The surface covered by this binder is made mostly of loops, and mixes nonpolar side chains with histidines, charged groups and exposed backbone. It belongs to a cupredoxin family copper-binding protein from Alphaproteobacteria, of which the sequence here may be one domain. All structures and binding effects described here are computed, not measured.

Target sequence: MPASLPPQRHRAGRRAAPLLALLFILAGGPEARSADPVVVHIDNFTFGPDTITVAPGTAVTWINGDDIPHTVVAKDRLFRSKALDTEDRYTFVFTQPGKYPYFCSLHPHMTGTVVVTGPAG

Starting binder, a 70-residue helical minibinder: SNNAIVEFSYEYTRTMKPFKKKVKAKLAAGDPEGAELQAKLDKFDDVMSSGEATLDEKKAALEKMKKLLQ

Predicted structure:
Amino acid sequence: MPASLPPQRHRAGRRAAPLLALLFILAGGPEARSADPVVVHIDNFTFGPDTITVAPGTAVTWINGDDIPHTVVAKDRLFRSKALDTEDRYTFVFTQPGKYPYFCSLHPHMTGTVVVTGPAG
Amino acid sequence: SNNAIVEFSYEYTRTMKPFKKKVKAKLAAGDPEGAELQAKLDKFDDVMSSGEATLDEKKAALEKMKKLLQ
């Protein structure tokens, strides 16, 4: 009595199904939007955008595009990057509503703010 | 803009790029000096990211790192 499992077919070249793959889900309603990562670029001694508004739980990533170092340091000390060389990144996840002013400790006139709105997590 | 701050930023880059490359290479090779230099880099970064450290204090920290490259 051979134990037979359904054959793992493979069938014959599944050539065909190329297209339907077809559905590139143009589903006008992808949800990933509310959780998309947010990027702040550091360029020419400026945080761009210098003010952003995000929902609680958003990850914000700073990317240094200058050829000199910068930092991201919260005025309330909630977050503090290492020195970021060219193309280095720093990410922080904001969980509580509020306003979070920050600056570059190497160039203190470089300032920005993250505004977090919505119910706390 | 403050010229002294900008000049410090370029001196930082000239010193710290090779320093960080050295640290990464030693860590990848398993050289125990890599961990020692990484600890010094971490202390240096604490000074750089301090909201309270003055430019002169940051310059002094950079000079210590320059000596470690020697």

At the start, the binder's first helix runs past the target's His107, Ile68, Pro69 and Asp85. Its second helix meets the target's Arg80, Lys82, Ser105 and Leu106, the following loop reaches Arg77, and the third helix also contacts Ser105 and Leu106. Each design is built on and compared with the template, the best sequence so far.

For I5L/S50K, the predicted binding outlook is negative. The binder's Ile5 rests against the target's His107, whereas leucine, branched farther from the backbone, only grazes Leu106, His107 and Pro108. Lysine at loop position 50 stays as marginal as serine, and the binder's Asp46 loses its backbone hydrogen bond to the target's Arg80.

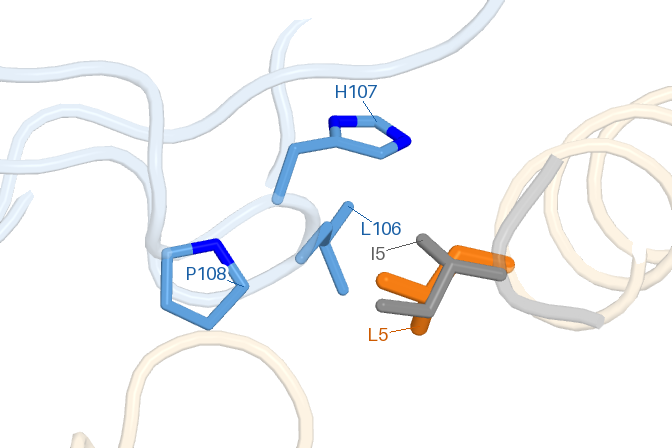
I5L beside the target's Leu106, His107 and Pro108, with the old side chain gray, the new one orange and target residues blue. Here and below, any dashes link polar atoms that lie close in one sampled model; the text goes by what most predictions agree on, which may be fewer bonds.

Carrying Y10I/S50E/G51L, the binder is predicted to be greatly impaired, and no reliable bound arrangement emerges. The swaps remove the binder's Tyr10 ring from the target's Ile68 and enlarge two loop residues near the target's Arg80 and Phe103. Replacing glycine may strain that loop, but no swap can be singled out.

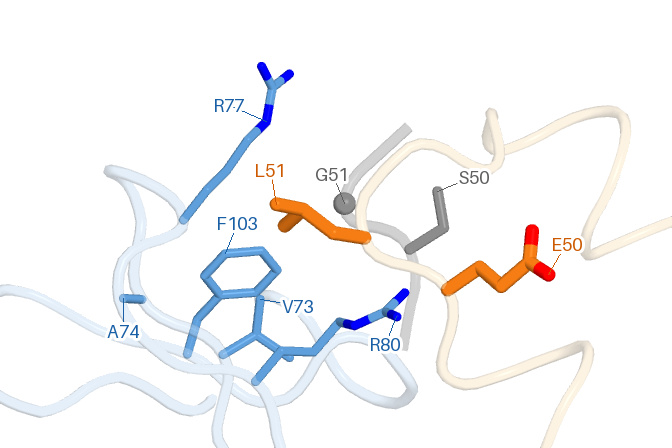
G51L and S50E with the target's Val73, Arg77, Arg80 and Phe103.

Y12Q/D42Y/M48F pushes predicted binding sharply downward, leaving the binder's placement uncertain. In the template, the binder's Tyr12 and Met48 cover the target's Pro69 and Leu106, while its Asp42 skims Lys82. Glutamine offers less nonpolar surface than tyrosine, and rigid phenylalanine may not fit where flexible methionine does.

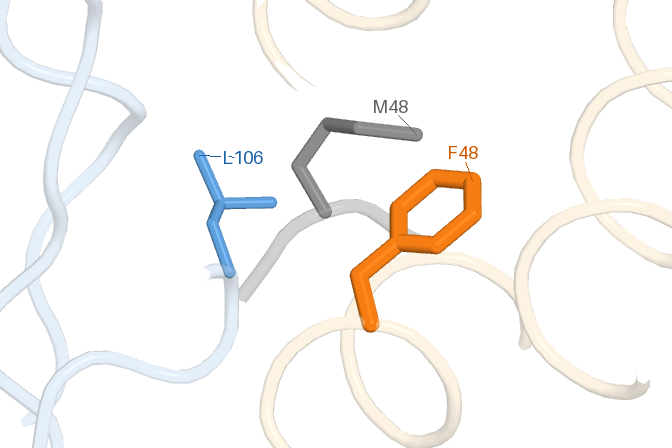
M48F next to the target's Leu106.

The computed change in binding for I5Y/S9L/T13M is a decrease. In the first helix, the new Tyr5 lies against the target's Leu106 and Pro108, and Met13 against Ile68 and Pro69. However, the binder's Leu9 cannot make serine's hydrogen bond to the target's His107, and both it and Tyr10 lose contact with Ile68. The added nonpolar surface apparently fails to compensate.

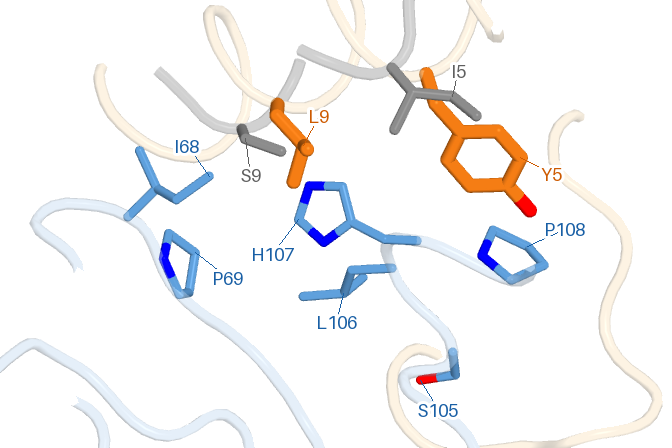
S9L and I5Y among the target's Ile68, Pro69 and Ser105 to Pro108.

With F8M/D45A/M48Y, the design is expected to bind far more weakly, and it cannot be placed with confidence. The binder's Phe8 only brushes the target's Leu106, but alanine at 45 gives up the acidic side chain beside the target's Lys82. An aromatic ring again replaces the binder's Met48, suggesting limited room there.

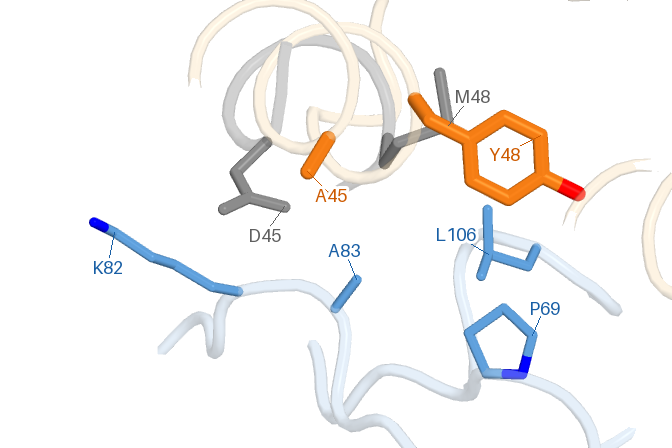
M48Y and D45A with the target's Pro69, Lys82, Ala83 and Leu106.

The modelled outlook for K20E/D45N is strongly negative, with no dependable complex. The binder's Lys20 forms a salt bridge with the target's Asp85, which glutamate would repel. Asparagine at 45 also removes a negative charge beside the target's Lys82, so both swaps plausibly spoil the charge match.

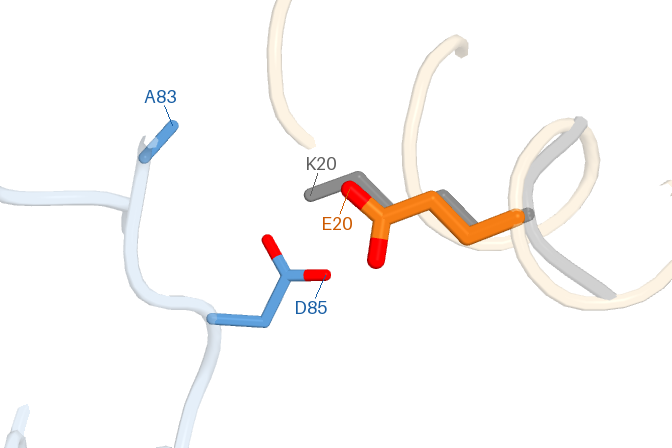
K20E, overlaid on the template's pose, near the target's Ala83 and Asp85.

Carrying D42E/E52D, the binder is essentially unchanged in predicted binding. The shorter aspartate at loop position 52 keeps the salt bridge with the target's Arg77, and position 42 gives up only a marginal contact with the target's Lys82. Side-chain length seems to matter little here, and the template stays.

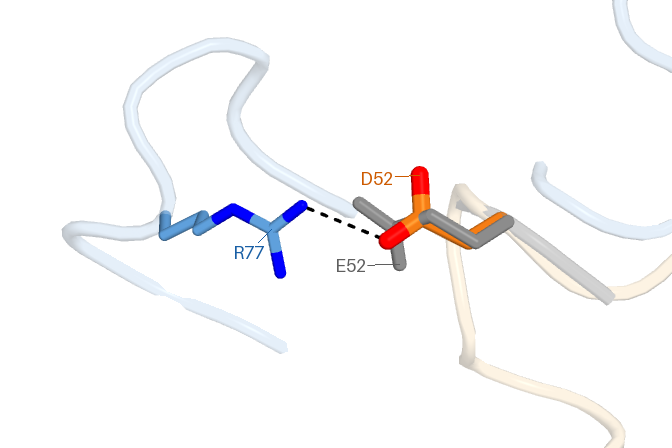
E52D beside the target's Arg77.

Y10L/Y12F moves computed binding downward. The binder's Phe12 keeps tyrosine's contact with the target's Pro69 and adds Ala83 and Leu106, but its Leu10 no longer holds the target's Ile68. Loss of the long aromatic side chain at 10 is the likelier cause.

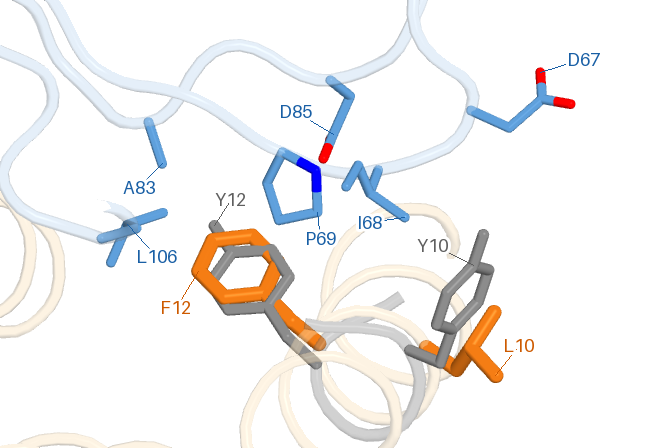
Y12F and Y10L with the target's Asp67, Ile68, Pro69, Ala83, Asp85 and Leu106.

The predicted change for R14Y/M16W/S49E is an increase in binding, and this design becomes the template. Where the binder's Met16 makes no lasting contact, tryptophan spreads its broad ring over the target's Pro69, Ala83 and Asp85. Position 14 stays off the interface. The binder's Glu49 trades serine's hydrogen bonds with the target's Arg80 for contact with Lys82 and a hydrogen bond to the Ala83 backbone.

Elsewhere, the binder's Lys17 gains a salt bridge with the target's Asp85, and its Tyr12 and Thr13 settle against Leu106 and Pro69, respectively. Its Ile5, Ser9 and Asp46 loosen from the target's His107, Ile68 and Arg80. Tryptophan is an appealing explanation for the gain, but is not tested alone.

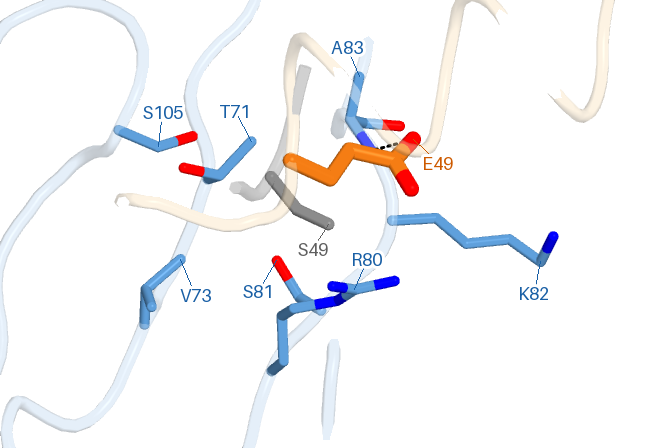
S49E among the target's Thr71, Val73, Arg80 to Ala83 and Ser105.

With I5V/M48I/E49N, the design is predicted to bind far more weakly and finds no convincing position. Valine shortens a residue already marginal at the target's His107, and asparagine removes the charge beside the target's Lys82. Isoleucine at 48, branched close to the backbone, may not reproduce methionine's fit against the target's Leu106.

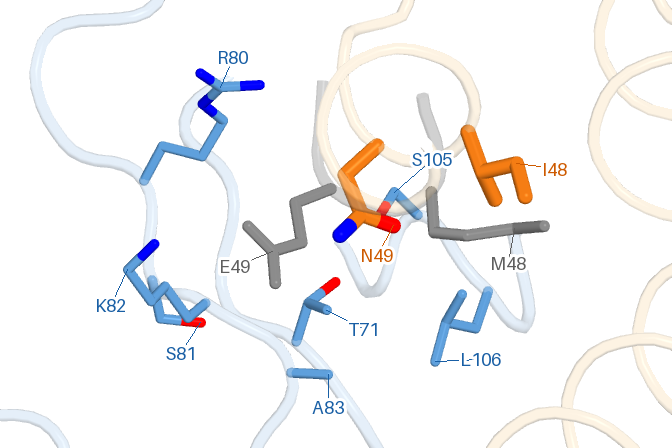
E49N and M48I with the target's Thr71, Arg80 to Ala83, Ser105 and Leu106.

For E49S/K58M, the computed outlook is negative. The binder's Ser49 leaves the target's Lys82 and Ala83 and leans on Arg80 without hydrogen bonding. In the third helix, methionine lacks the amino group with which Lys58 bonds to the backbone of the target's Ser105. Both positions thus lose a polar link.

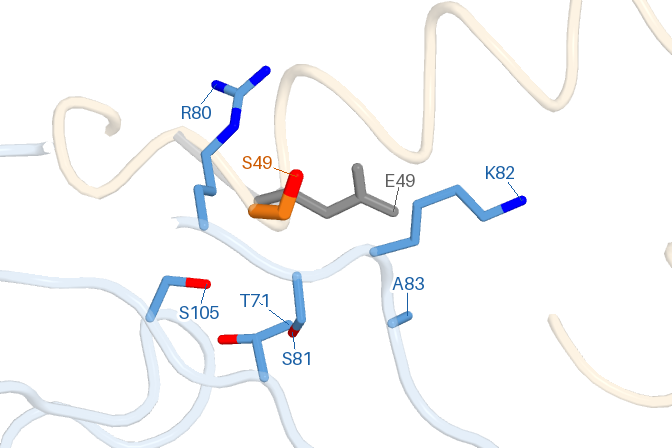
E49S near the target's Thr71, Arg80 to Ala83 and Ser105.

Carrying I5N/T13L/E49S, the binder is improved in predicted binding and becomes the template. Its Asn5, replacing a marginal isoleucine, hydrogen bonds to the backbone of the target's Leu106 and touches Pro108. Its Leu13 keeps threonine's contact with the target's Pro69, though not Ile68, and this time Ser49 regains its hydrogen bonds with the target's Arg80.

The binder's Val6, Ser9 and Tyr12 also gain contacts with the target's Phe45, Ile68 and Ala83, respectively. Because E49S appears in both this design and the previous one, its value may depend on the accompanying swaps.

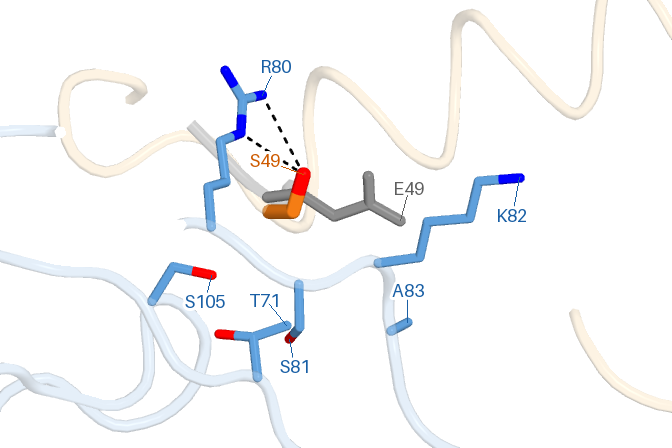
E49S with the target's Thr71, Arg80, Ser81, Lys82, Ala83 and Ser105.

L55K/K58M pushes expected binding downward. Position 55 has no stable target contact with either side chain. The binder's Met58 gives up lysine's hydrogen bond to the target's Ser105 and only skims Leu106, while its Ser9 sits less closely against the target's His107. This second decline with K58M suggests that the lysine is useful.

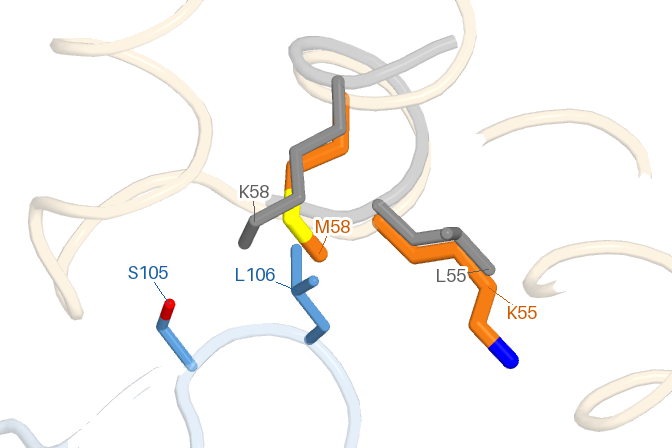
K58M and L55K with the target's Ser105 and Leu106.

The modelled change for Y10D/Y12F/K40E is a large decrease in binding. The binder's Phe12 retains tyrosine's contacts, and position 40 remains off the interface. Its Asp10, short and charged, is a poor partner for the target's nonpolar Ile68 and hardly reaches it. The binder's Val6, Ser9 and Lys58 also lose contact with the target's Phe45, Ile68 and Leu106, respectively.

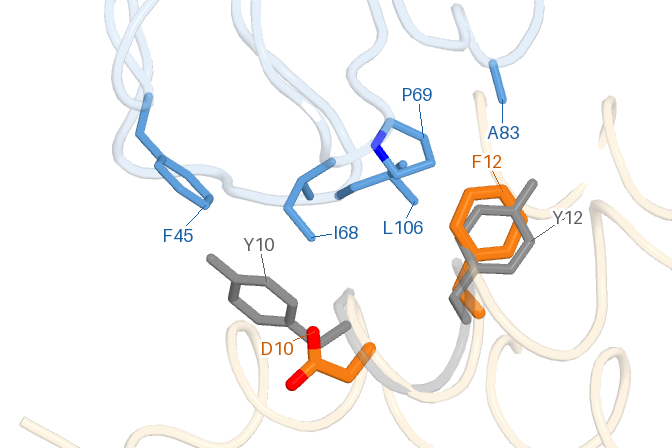
Y12F and Y10D with the target's Phe45, Ile68, Pro69, Ala83 and Leu106.

With E52K/L55K, the design is expected to bind far more weakly. The binder's Glu52 salt bridge gives way to a lysine close to the target's like-charged Arg77, a probable source of repulsion. Position 55 still makes no contact, and the binder's Val6, Tyr12 and Lys58 slip from the target's Phe45, Ala83 and Leu106, respectively.

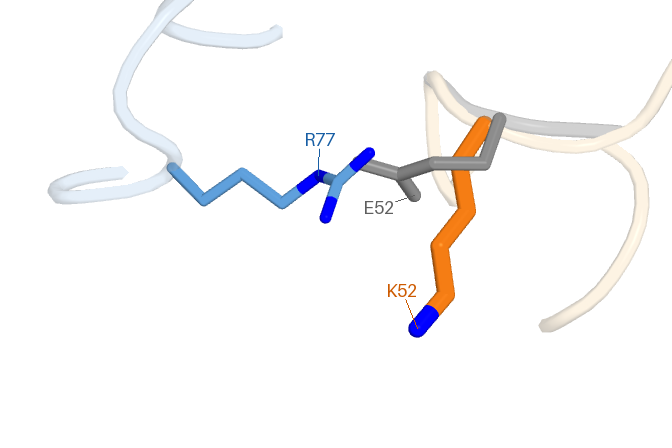
E52K beside the target's Arg77.

For Y12F/E52K/L55K, the predicted outlook is strongly negative. The binder's Lys52 now scarcely meets the target's Arg77, and the salt bridge is again absent. Its Phe12 holds the target's Pro69 and Leu106 but not Ala83, and Val6 and Lys58 loosen as before. Adding Y12F does not rescue the two lysine swaps.

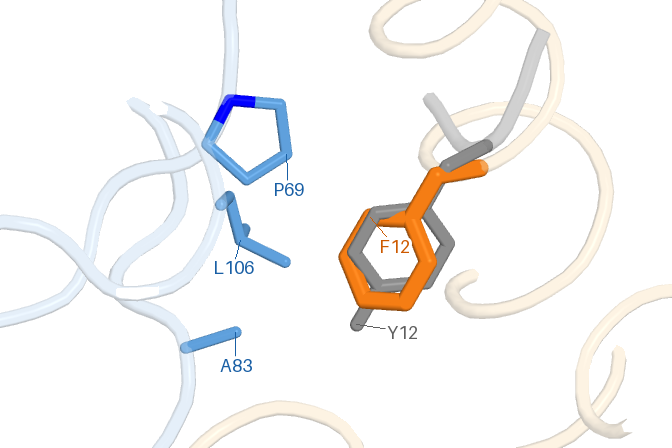
Y12F with the target's Pro69, Ala83 and Leu106.

Carrying Y12F/A39K, the binder is improved in computed binding and becomes the template. Its Phe12 covers the target's Pro69, Ala83 and Leu106 just as tyrosine does, so the hydroxyl appears dispensable on this nonpolar patch. Position 39 makes no lasting contact before or after. The binder's Asp45 gains contact with the target's Lys82 and a hydrogen bond to the Ala83 backbone, but the contacts do not reveal which swap is responsible.

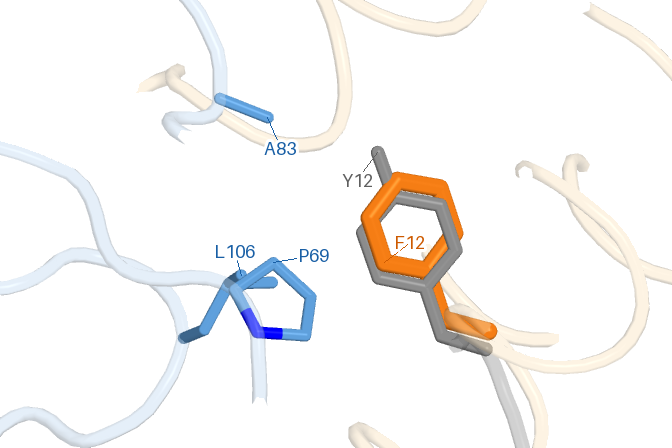
Y12F against the target's Pro69, Ala83 and Leu106.

K17Q/K20E/D45N drives predicted binding steeply downward, and no trustworthy complex forms. The binder loses both lysines that pair with the target's Asp85, one becoming a like charge. Its Asp45 is also neutralized beside the target's Lys82. As with the earlier K20E/D45N, disrupted charge pairing is the probable explanation.

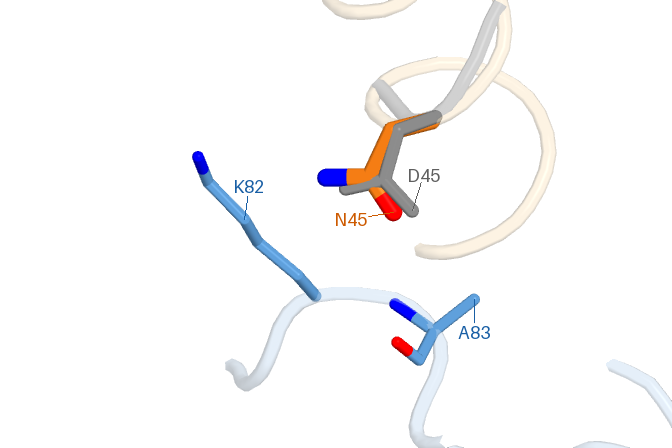
D45N, overlaid on the template's pose, near the target's Lys82 and Ala83.

The best design overall is the one produced by Y12F/A39K. It differs from the start by I5N/Y12F/T13L/R14Y/M16W/A39K, with position 49 back at serine. It is predicted to bind far better than the start, with a confidently modelled interface.

Final binder: SNNANVEFSYEFLYTWKPFKKKVKAKLAAGDPEGAELQKKLDKFDDVMSSGEATLDEKKAALEKMKKLLQ

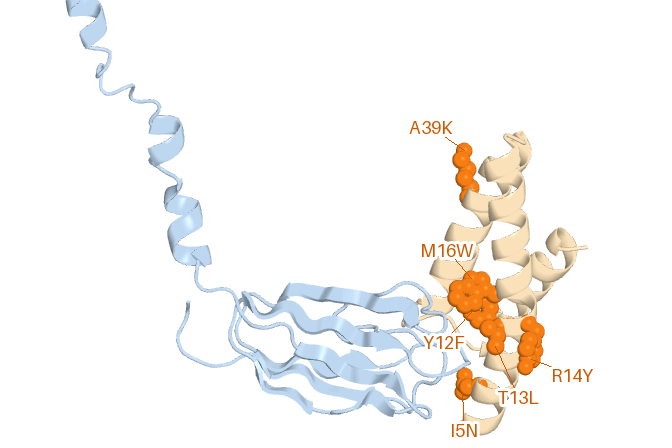
The final complex, with the target pale blue, the binder pale orange and side chains that differ from the start as orange spheres.

For this target, the predictions favor a first helix that covers the nonpolar patch: tyrosine at binder position 10 against the target's Ile68, and phenylalanine at 12, leucine at 13 and tryptophan at 16 around Pro69, with the rings also reaching Ala83. Near the helix's start, they favor asparagine at 5 by the target's Pro108, valine at 6 on Phe45 and serine at 9 bonding to His107. Flexible methionine at 48 suits the target's Leu106.

Around that patch, the predictions favor complementary polar groups: binder lysines at 17 and 20 for the target's Asp85, aspartates at 45 and 46 for Lys82 and Arg80, serine at 49 for Arg80, either acidic residue at 52 for Arg77, and lysine at 58 for the Ser105 backbone. They disfavor reversing the charge at 20 or 52, neutralizing 45 or 58, shrinking Tyr10, and placing aromatic or branched residues at 48. Because every design combines swaps, these preferences for individual positions remain inferences.